Scientist: The target is a YopX protein domain-containing protein from Capnocytophaga: MKPIDSRIKVDIDNDRIVDNDVVKLSREDFVIDYSGKKITLKEGMYVYLYTDDTDDKGDPSFIFSEGIVIKNPYGALTLFKWFCKLKGEIVYVNKNGEIW

The starting nanobody is: QVQLVESGGGVVQPGRSLRLSCAASGFDFRSYLLGWYRQAPGKQRELVARIYPGGRLKNYADSVKGRFTISRDNSKNTMYLQMNSLKPEDTAVYYCAAASGRIGLVRYDYWGQGTQVTVSS

Computed backbone of the complex, before any changes:
């Protein structure tokens, strides 16, 4: 399992635009990973993602996901340039990085 | 023994509301990804709504966004689907499903038996 340090923060909540398997990455041609490293996005790049969450006790938790970078498939409906088509499994981790 | 039991289905007129419940037992409910799926006659089963273990993150099918709200009450081991502004297109058997956090988005460990929702004038 890839450590959080190299993961890109995403929101996996889909209100209007994003389908089940596609999440928003960036309005810019780059992102900053958890460790502060700048990553230039390219179509077809495989990326590792995290989402901040809280458990039912209010403690911090994370959702880890991964997938392939794609260009905006929605056109003018959104200002986001880059999206991720999710692949594989999601993993829920607690504040200590342990599988939940 | 794991059980997921749906309730709250019925026959209603367009524009009305229904609230579905999914009562769960036999597993650690609070750590599971939960979802509502539906299947109309002659169609493939489709995702309606999904709610993550923390209860804050949610996914909705485009066809139900703004009309349906998924929620969970971990203290009661129950998931809900509030369905407002119902349309004939919402007619289907509705299933609840649960997946552990170690499994991919498309695989659910447990499924309920389903509850019929019919929207007709």
């Amino acid at each position: 399992m890839k450590p959080i340090d190299s993961r890109i923060k995403v929101d996996i909540d889909n209100d209007r635009i994003v389908d089940n398997d596609v999440v928003k990455l960036s309005r810019e041609d780059f992102v900053i990973d958890y460790s502060g490293k700048k990553i230039t996005l390219k179509e077809g790049m495989y990326v590792y993602l995290y989402t901040d969450d809280t458990d039912d006790k209010g403690d911090p938790s994370f959702i880890f996901s991964e997938g392939i970078v794609i260009k905006n498939p929605y056109g003018a409906l959104t200002l986001f340039k880059w999206f991720c088509k999710l692949k594989g499994e999601i993993v829920y981790v607690n504040k200590n990085g342990e599988i939940w | 023994q794991v059980q997921l039991v749906e309730s709250g289905g019925g026959v209603v007129q367009p524009g009305r509301s229904l609230r579905l419940s999914c009562a769960a037992s036999g597993f650690d409910f609070r750590s599971y990804l939960l979802g509502w799926y539906r299947q109309a006659p002659g169609k493939q089963r489709e995702l309606v709504a999904r709610i993550y273990p923390g209860g804050r993150l949610k996914n909705y099918a485009d066809s139900v966004k703004g009309r349906f709200t998924i929620s969970r009450d971990n203290s009661k081991n129950t998931m809900y689907l509030q369905m407002n502004s119902l349309k004939p297109e919402d007619t289907a058997v509705y299933y609840c499903a649960a997946a552990s956090g170690r499994i991919g988005l498309v695989r659910y460990d447990y499924w309920g038996q389903g509850t019929q929702v019919t929207v007709s004038s």

Colleague: All structures and binding changes here are computed predictions, not measurements.

Scientist: The first round is L57H. In the binder's CDR2 loop, Leu57 rests against target Ile12 and Asp53. What happens?

Colleague: It comes out ahead in the prediction and becomes the current lead. His57 keeps those contacts, adds target Asp13, Thr51 and Ile63, and hydrogen-bonds to Asp13 and the Asp52 backbone. A polar ring probably suits this partly greasy, partly acidic patch better than leucine.

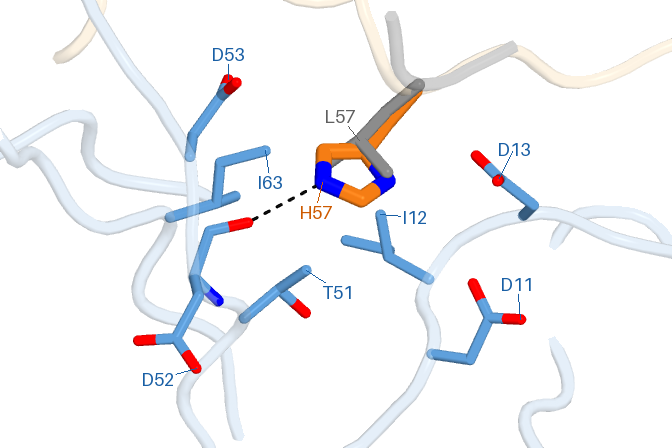
L57H, with the old side chain gray, the new one orange, and target residues including Ile12, Asp13 and Asp52 blue. Dashes in these pictures mark polar contacts in a single prediction; the text follows the consensus of the predictions, so the two can differ.

Scientist: What about G54L+I103R? Binder Gly54 grazes target Asp53, Thr54 and Tyr92, while Ile103 in CDR3 skims target Glu89 and Ile90.

Colleague: The pair scores far below the current lead, with no reliable binding arrangement. Leucine might crowd the CDR2 turn, but either replacement could be responsible.

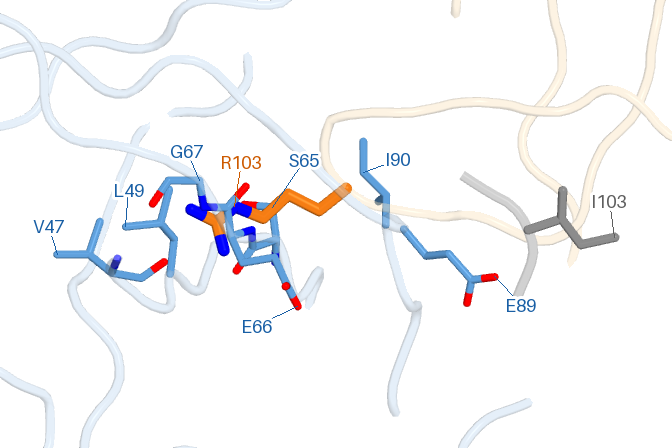
I103R overlaid on the earlier pose, near target Glu66, Glu89 and Ile90.

Scientist: And R56S+R102Q+L105T? Binder Arg56 brushes target Asp13 and Asp52 through Thr54, binder Arg102 meets target Ile99, and binder Leu105 lies against target Asp21, Leu86 and Ile90.

Colleague: The predicted effect is strongly negative, and the binder's placement becomes uncertain. Losing positive charges beside an acidic surface may hurt, as may making a hydrophobic contact more polar.

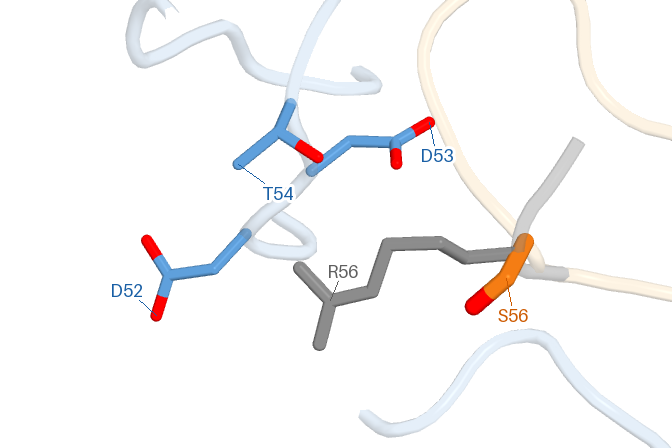
R56S overlaid on the earlier pose, beside target Asp52, Asp53 and Thr54.

Scientist: R56L+N59Q+R102A changes the same arginines, plus binder Asn59, which hydrogen-bonds to the target's Ile12 backbone. How does it fare?

Colleague: It comes out far behind in the prediction, without trustworthy contacts to inspect. Glutamine may be too long for that bond, though the lost arginines could equally explain it.

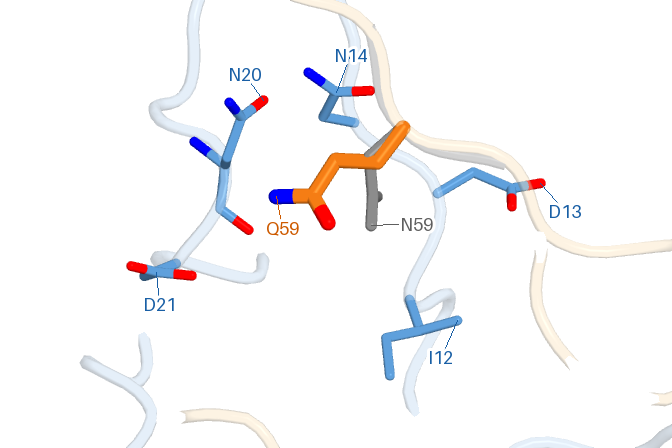
N59Q overlaid on the earlier pose, near target Ile12, Asn14 and Asn20.

Scientist: Next is P53W+I103T. Binder Pro53 touches target Tyr92, and binder Ile103 still skims target Glu89 and Ile90.

Colleague: This scores above the current lead, so both replacements carry forward. Trp53 spreads across target Ile63, Ile90, Val91 and Tyr92, while Thr103 only grazes target Gly88 and Glu89. The broad ring plausibly covers this hydrophobic patch better, but this round cannot apportion credit.

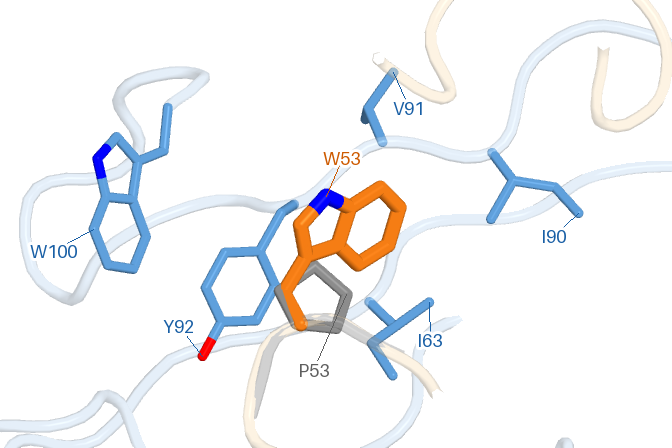
P53W with target Ile63, Ile90, Val91 and Tyr92.

Scientist: Then W53K+H57L+R102S? Binder Trp53 covers that patch, His57 bonds to target Asp13 and Asp52, and binder Arg102 contacts target Glu89 and Ile99.

Colleague: Together they are predicted to be very harmful, and no dependable pose emerges. Charged lysine probably suits the greasy patch poorly, and leucine cannot supply histidine's hydrogen bonds.

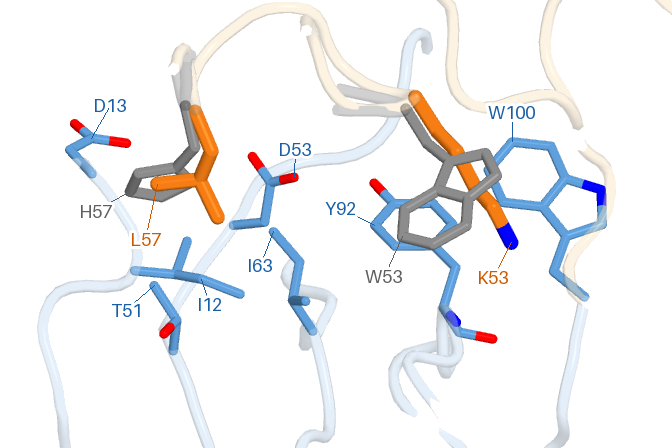
H57L and W53K overlaid on the earlier pose, with target Asp13, Ile63 and Tyr92.

Scientist: How about Y52F+G101E+R102Y? Binder Tyr52 leans on target Ile12 and Ile63. In CDR3, Gly101 lightly touches target Ile90 and Val91, and Arg102 meets target Glu89 and Ile99.

Colleague: That variant scores far below the current lead and cannot be placed with confidence. Adding a negative charge while removing a positive one may be unfavorable against this acidic target.

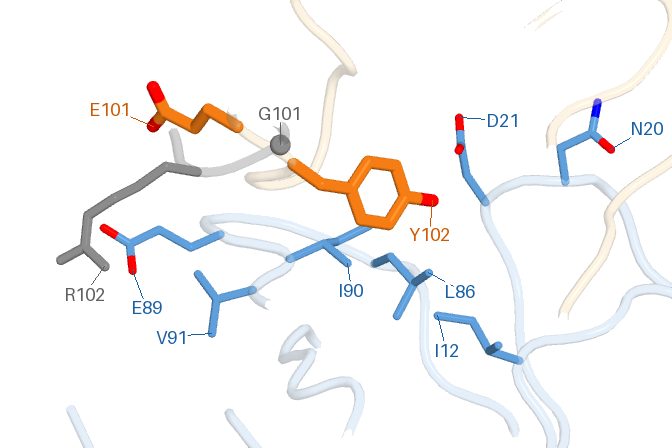
R102Y and G101E overlaid on the earlier pose, with target Asp21, Glu89 and Ile90.

Scientist: What does W53P do alone? It replaces the binder ring lying over target Ile63, Ile90, Val91 and Tyr92.

Colleague: Its predicted effect is negative. Pro53 reaches only target Tyr92 and Trp100, and binder Gly54 loses a backbone hydrogen bond to target Asp53. This isolates a benefit of tryptophan, probably its wider hydrophobic coverage.

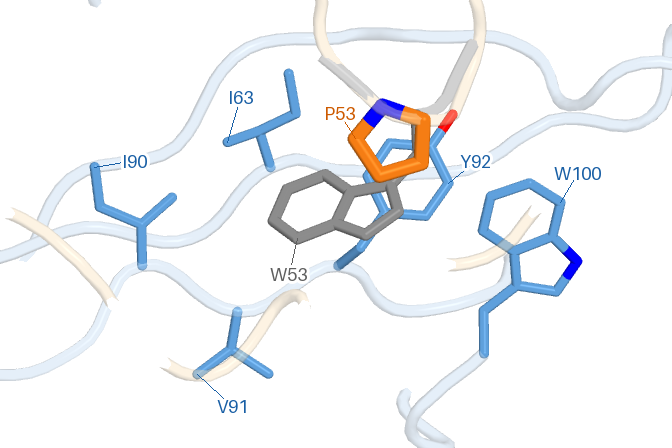
W53P with target Ile63, Ile90, Tyr92 and Trp100.

Scientist: Consider R30N+R56E. Arg30 in the binder's CDR1 forms a salt bridge with target Asp56, and binder Arg56 now hydrogen-bonds to target Thr54.

Colleague: The pair comes out far behind in the prediction, with its pose unresolved. Asparagine cannot keep the salt bridge, and glutamate may be repelled by nearby target aspartates.

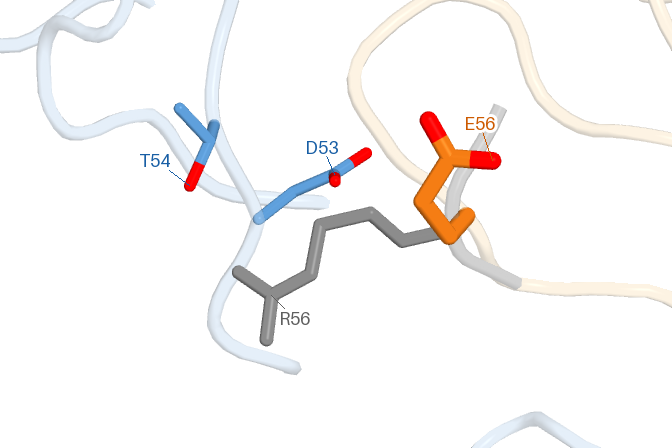
R56E overlaid on the earlier pose, beside target Asp53 and Thr54.

Scientist: And R30K+K58Y? That changes the same salt-bridging arginine and binder Lys58, whose backbone bonds to target Asp13.

Colleague: It scores below the current lead. Tyr58 keeps the backbone bond, while Lys30 touches target Asp56 and Trp100 without a salt bridge. Arginine's reach and shape may matter, although removing the charge at binder position 58 could also contribute.

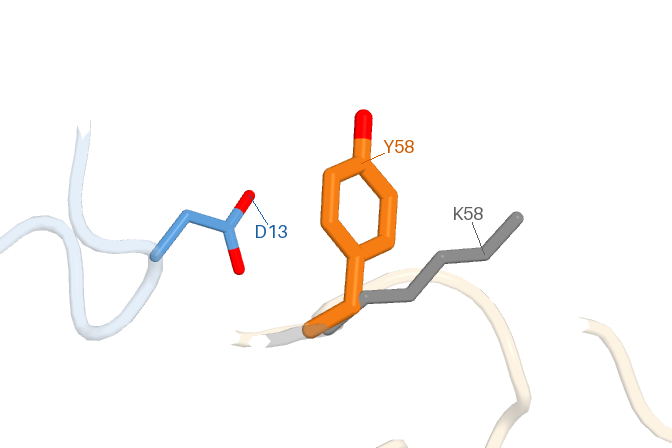
K58Y beside target Asp13.

Scientist: What of D28T+W53P? Binder Asp28 has no stable target contact, and Trp53 covers the hydrophobic patch.

Colleague: The combination is predicted to be harmful. Thr28 also finds no steady partner, and Pro53 again reaches only target Tyr92 and Trp100. Binder Tyr52 gains contact with target Tyr92, apparently too little to make up for the missing ring.

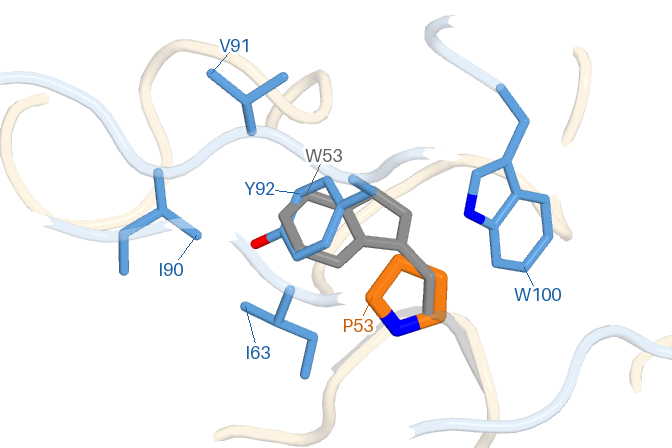
W53P amid target Ile63, Val91, Tyr92 and Trp100.

Scientist: Now R56S by itself, at the binder arginine that bonds to target Thr54?

Colleague: The predicted effect is strongly negative, leaving no credible pose. That hydrogen bond hardly explains so large a drop, so attraction to the surrounding acidic residues may matter too.

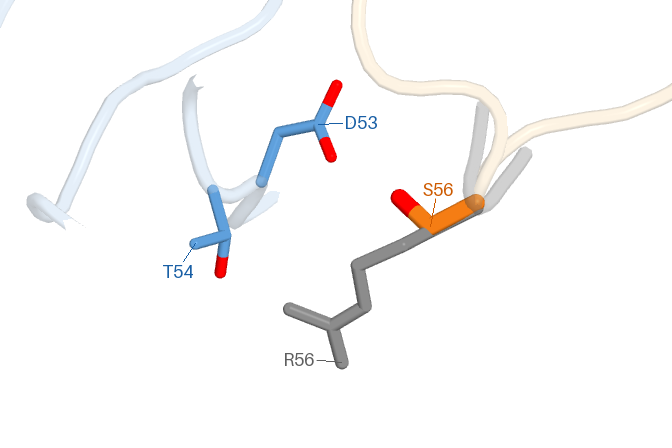
R56S overlaid on the earlier pose, near target Asp53 and Thr54.

Scientist: G101A+G104R+V106G lies within CDR3. Binder Gly101 grazes target Ile90 and Val91, binder Gly104 skims target Gly88 through Ile90, and binder Val106 has no lasting contact.

Colleague: This comes out far ahead in the prediction and becomes the current lead. Ala101 forms a backbone-to-backbone hydrogen bond with target Tyr92, Arg104 rests on target Gly88, and Gly106 has no steady partner. Binder Arg102 also reaches target Val91, and framework Lys65 bonds to the target's Val18 backbone. The loop may settle better along the target strand, helped by added positive charge, but no single replacement can be credited.

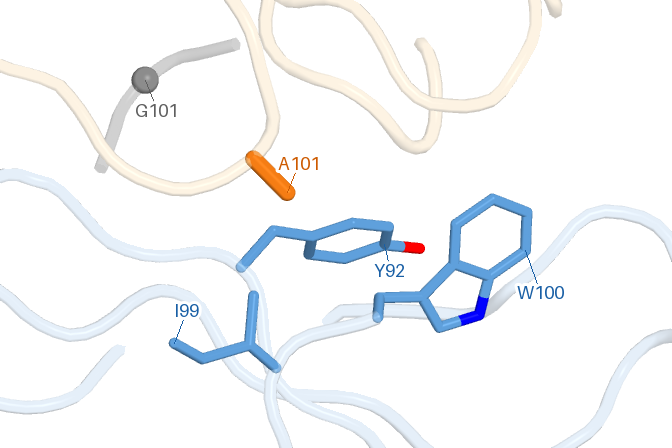
G101A with the old binder overlaid on the new pose, near target Tyr92, Ile99 and Trp100.

Scientist: What about Y52F alone, where the binder's tyrosine sits against target Ile12 and Ile63?

Colleague: It is predicted to be harmless, scoring about the same, and the current lead keeps Tyr52. Phenylalanine preserves both contacts, suggesting that the hydroxyl is dispensable. The earlier drop with Y52F+G101E+R102Y therefore probably comes from its CDR3 replacements.

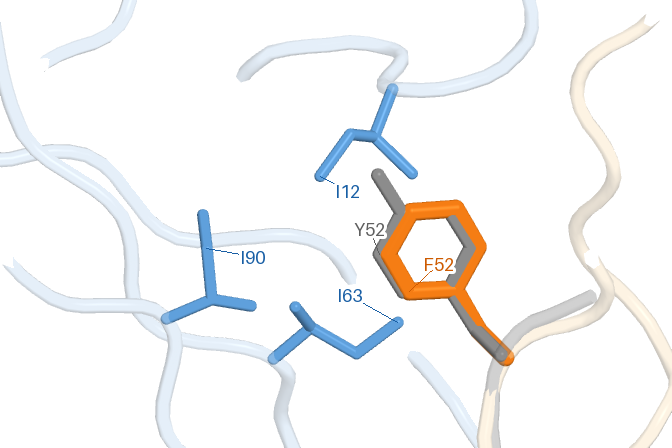
Y52F with target Ile12, Ile63 and Ile90.

Scientist: And D28I+W53I? Binder Asp28 now brushes target Trp100, while binder Trp53 still spans target Ile63 and Ile90 through Tyr92.

Colleague: It scores far below the current lead. Ile28 makes no stable contact. Ile53 touches target Tyr92 and Trp100 and bonds to Tyr92 through its backbone, but misses the rest of the patch. Binder Arg56 also loses its bond to target Thr54. Hydrophobicity without the ring's breadth seems insufficient, though D28I may share the blame.

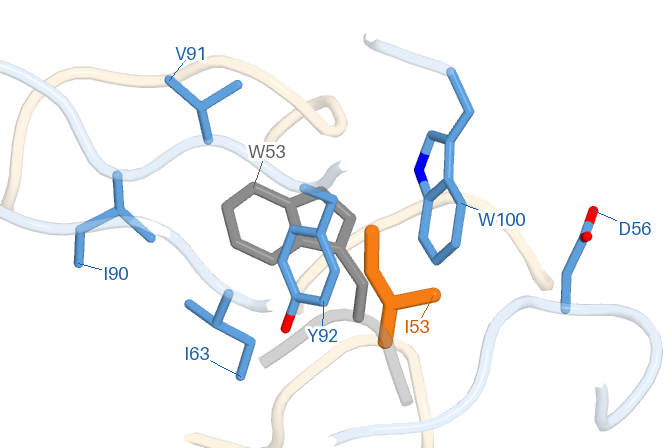
W53I with target Ile63, Ile90, Tyr92 and Trp100.

Scientist: Take Y52N+W53I+G54H. The two binder rings cover target Ile12, Ile63 and Ile90 through Tyr92, and binder Gly54 bonds through its backbone to target Asp53.

Colleague: These are predicted to be very harmful, with no clear placement of the binder. Removing both rings probably strips away hydrophobic packing, and histidine may crowd the turn.

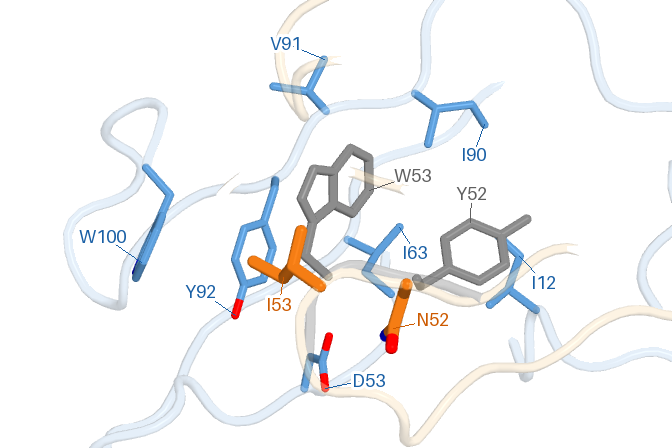
W53I and Y52N overlaid on the earlier pose, with target Ile12, Ile63 and Tyr92.

Scientist: How does R50S+R56Y+L105V fare? Binder Arg50 bonds to the target's Asn20 backbone, Arg56 bonds to target Thr54, and Leu105 nestles against target Asp21, Leu86 and Ile90.

Colleague: It comes out far behind in the prediction, and its contacts are uncertain. This fits the other losses of binder Arg56, though removing Arg50 or shortening Leu105 may add to the cost.

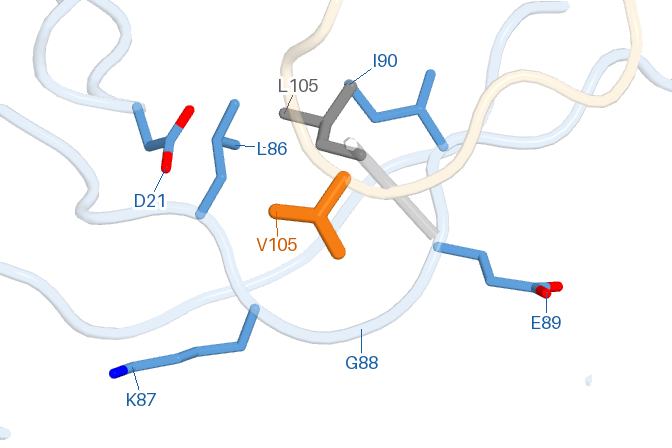
L105V with target Asp21, Leu86 and Ile90.

Scientist: And W53P+T103I? Binder Trp53 covers the hydrophobic patch, and Thr103 now shares a backbone-to-backbone hydrogen bond with target Ile90.

Colleague: The predicted effect is strongly negative. Ile103 retains that bond, but Pro53 again meets only target Tyr92 and Trp100. Binder Arg30 and Ser31 lose contact with target Trp100, as does binder Leu47 with target Asn20. Reduced packing is the likely cause, with the share due to T103I unresolved.

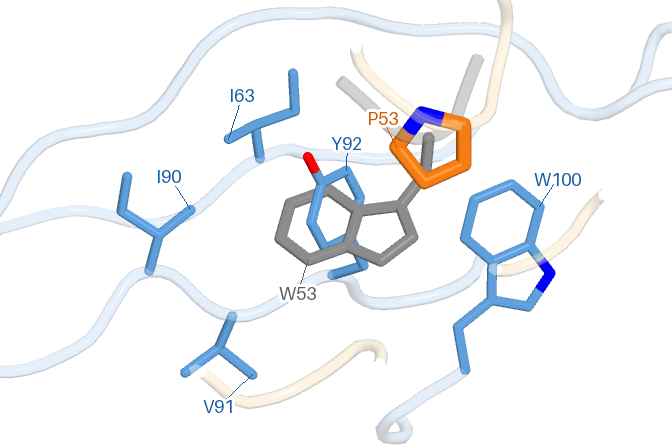
W53P near target Ile90, Val91, Tyr92 and Trp100.

Scientist: Which design is best overall?

Colleague: The one carrying L57H+P53W+I103T+G101A+G104R+V106G, which scores far above the start and has a confidently predicted interface: QVQLVESGGGVVQPGRSLRLSCAASGFDFRSYLLGWYRQAPGKQRELVARIYWGGRHKNYADSVKGRFTISRDNSKNTMYLQMNSLKPEDTAVYYCAAASARTRLGRYDYWGQGTQVTVSS

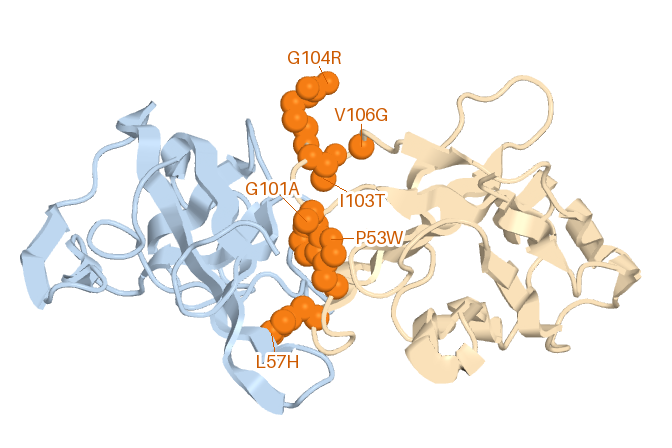
The final complex, with the target pale blue, the binder pale orange, and side chains that differ from the start as orange spheres.

Scientist: So what does this target want from a binder?

Colleague: The predictions favor a CDR2 with rings matched to their surroundings. Binder Trp53 covers target Ile63 and Ile90 through Tyr92, tyrosine or phenylalanine at binder position 52 meets target Ile12 and Ile63, and binder His57 combines packing with hydrogen bonds to target Asp13 and Asp52.

They also favor a CDR3 whose backbone pairs with target Ile90 and Tyr92, here through binder Thr103 and Ala101. Binder Ala101, Arg104 and Gly106 are supported as a set. Facing the acidic surface, binder Arg56 has the clearest support, while Arg30, Arg50, Arg102 and hydrophobic Leu105 look worth keeping, though only on evidence from combined replacements.

The predictions argue against shrinking binder Trp53, removing interface arginines or adding acidic side chains at the interface, and, more tentatively, against adding bulk at binder Gly54.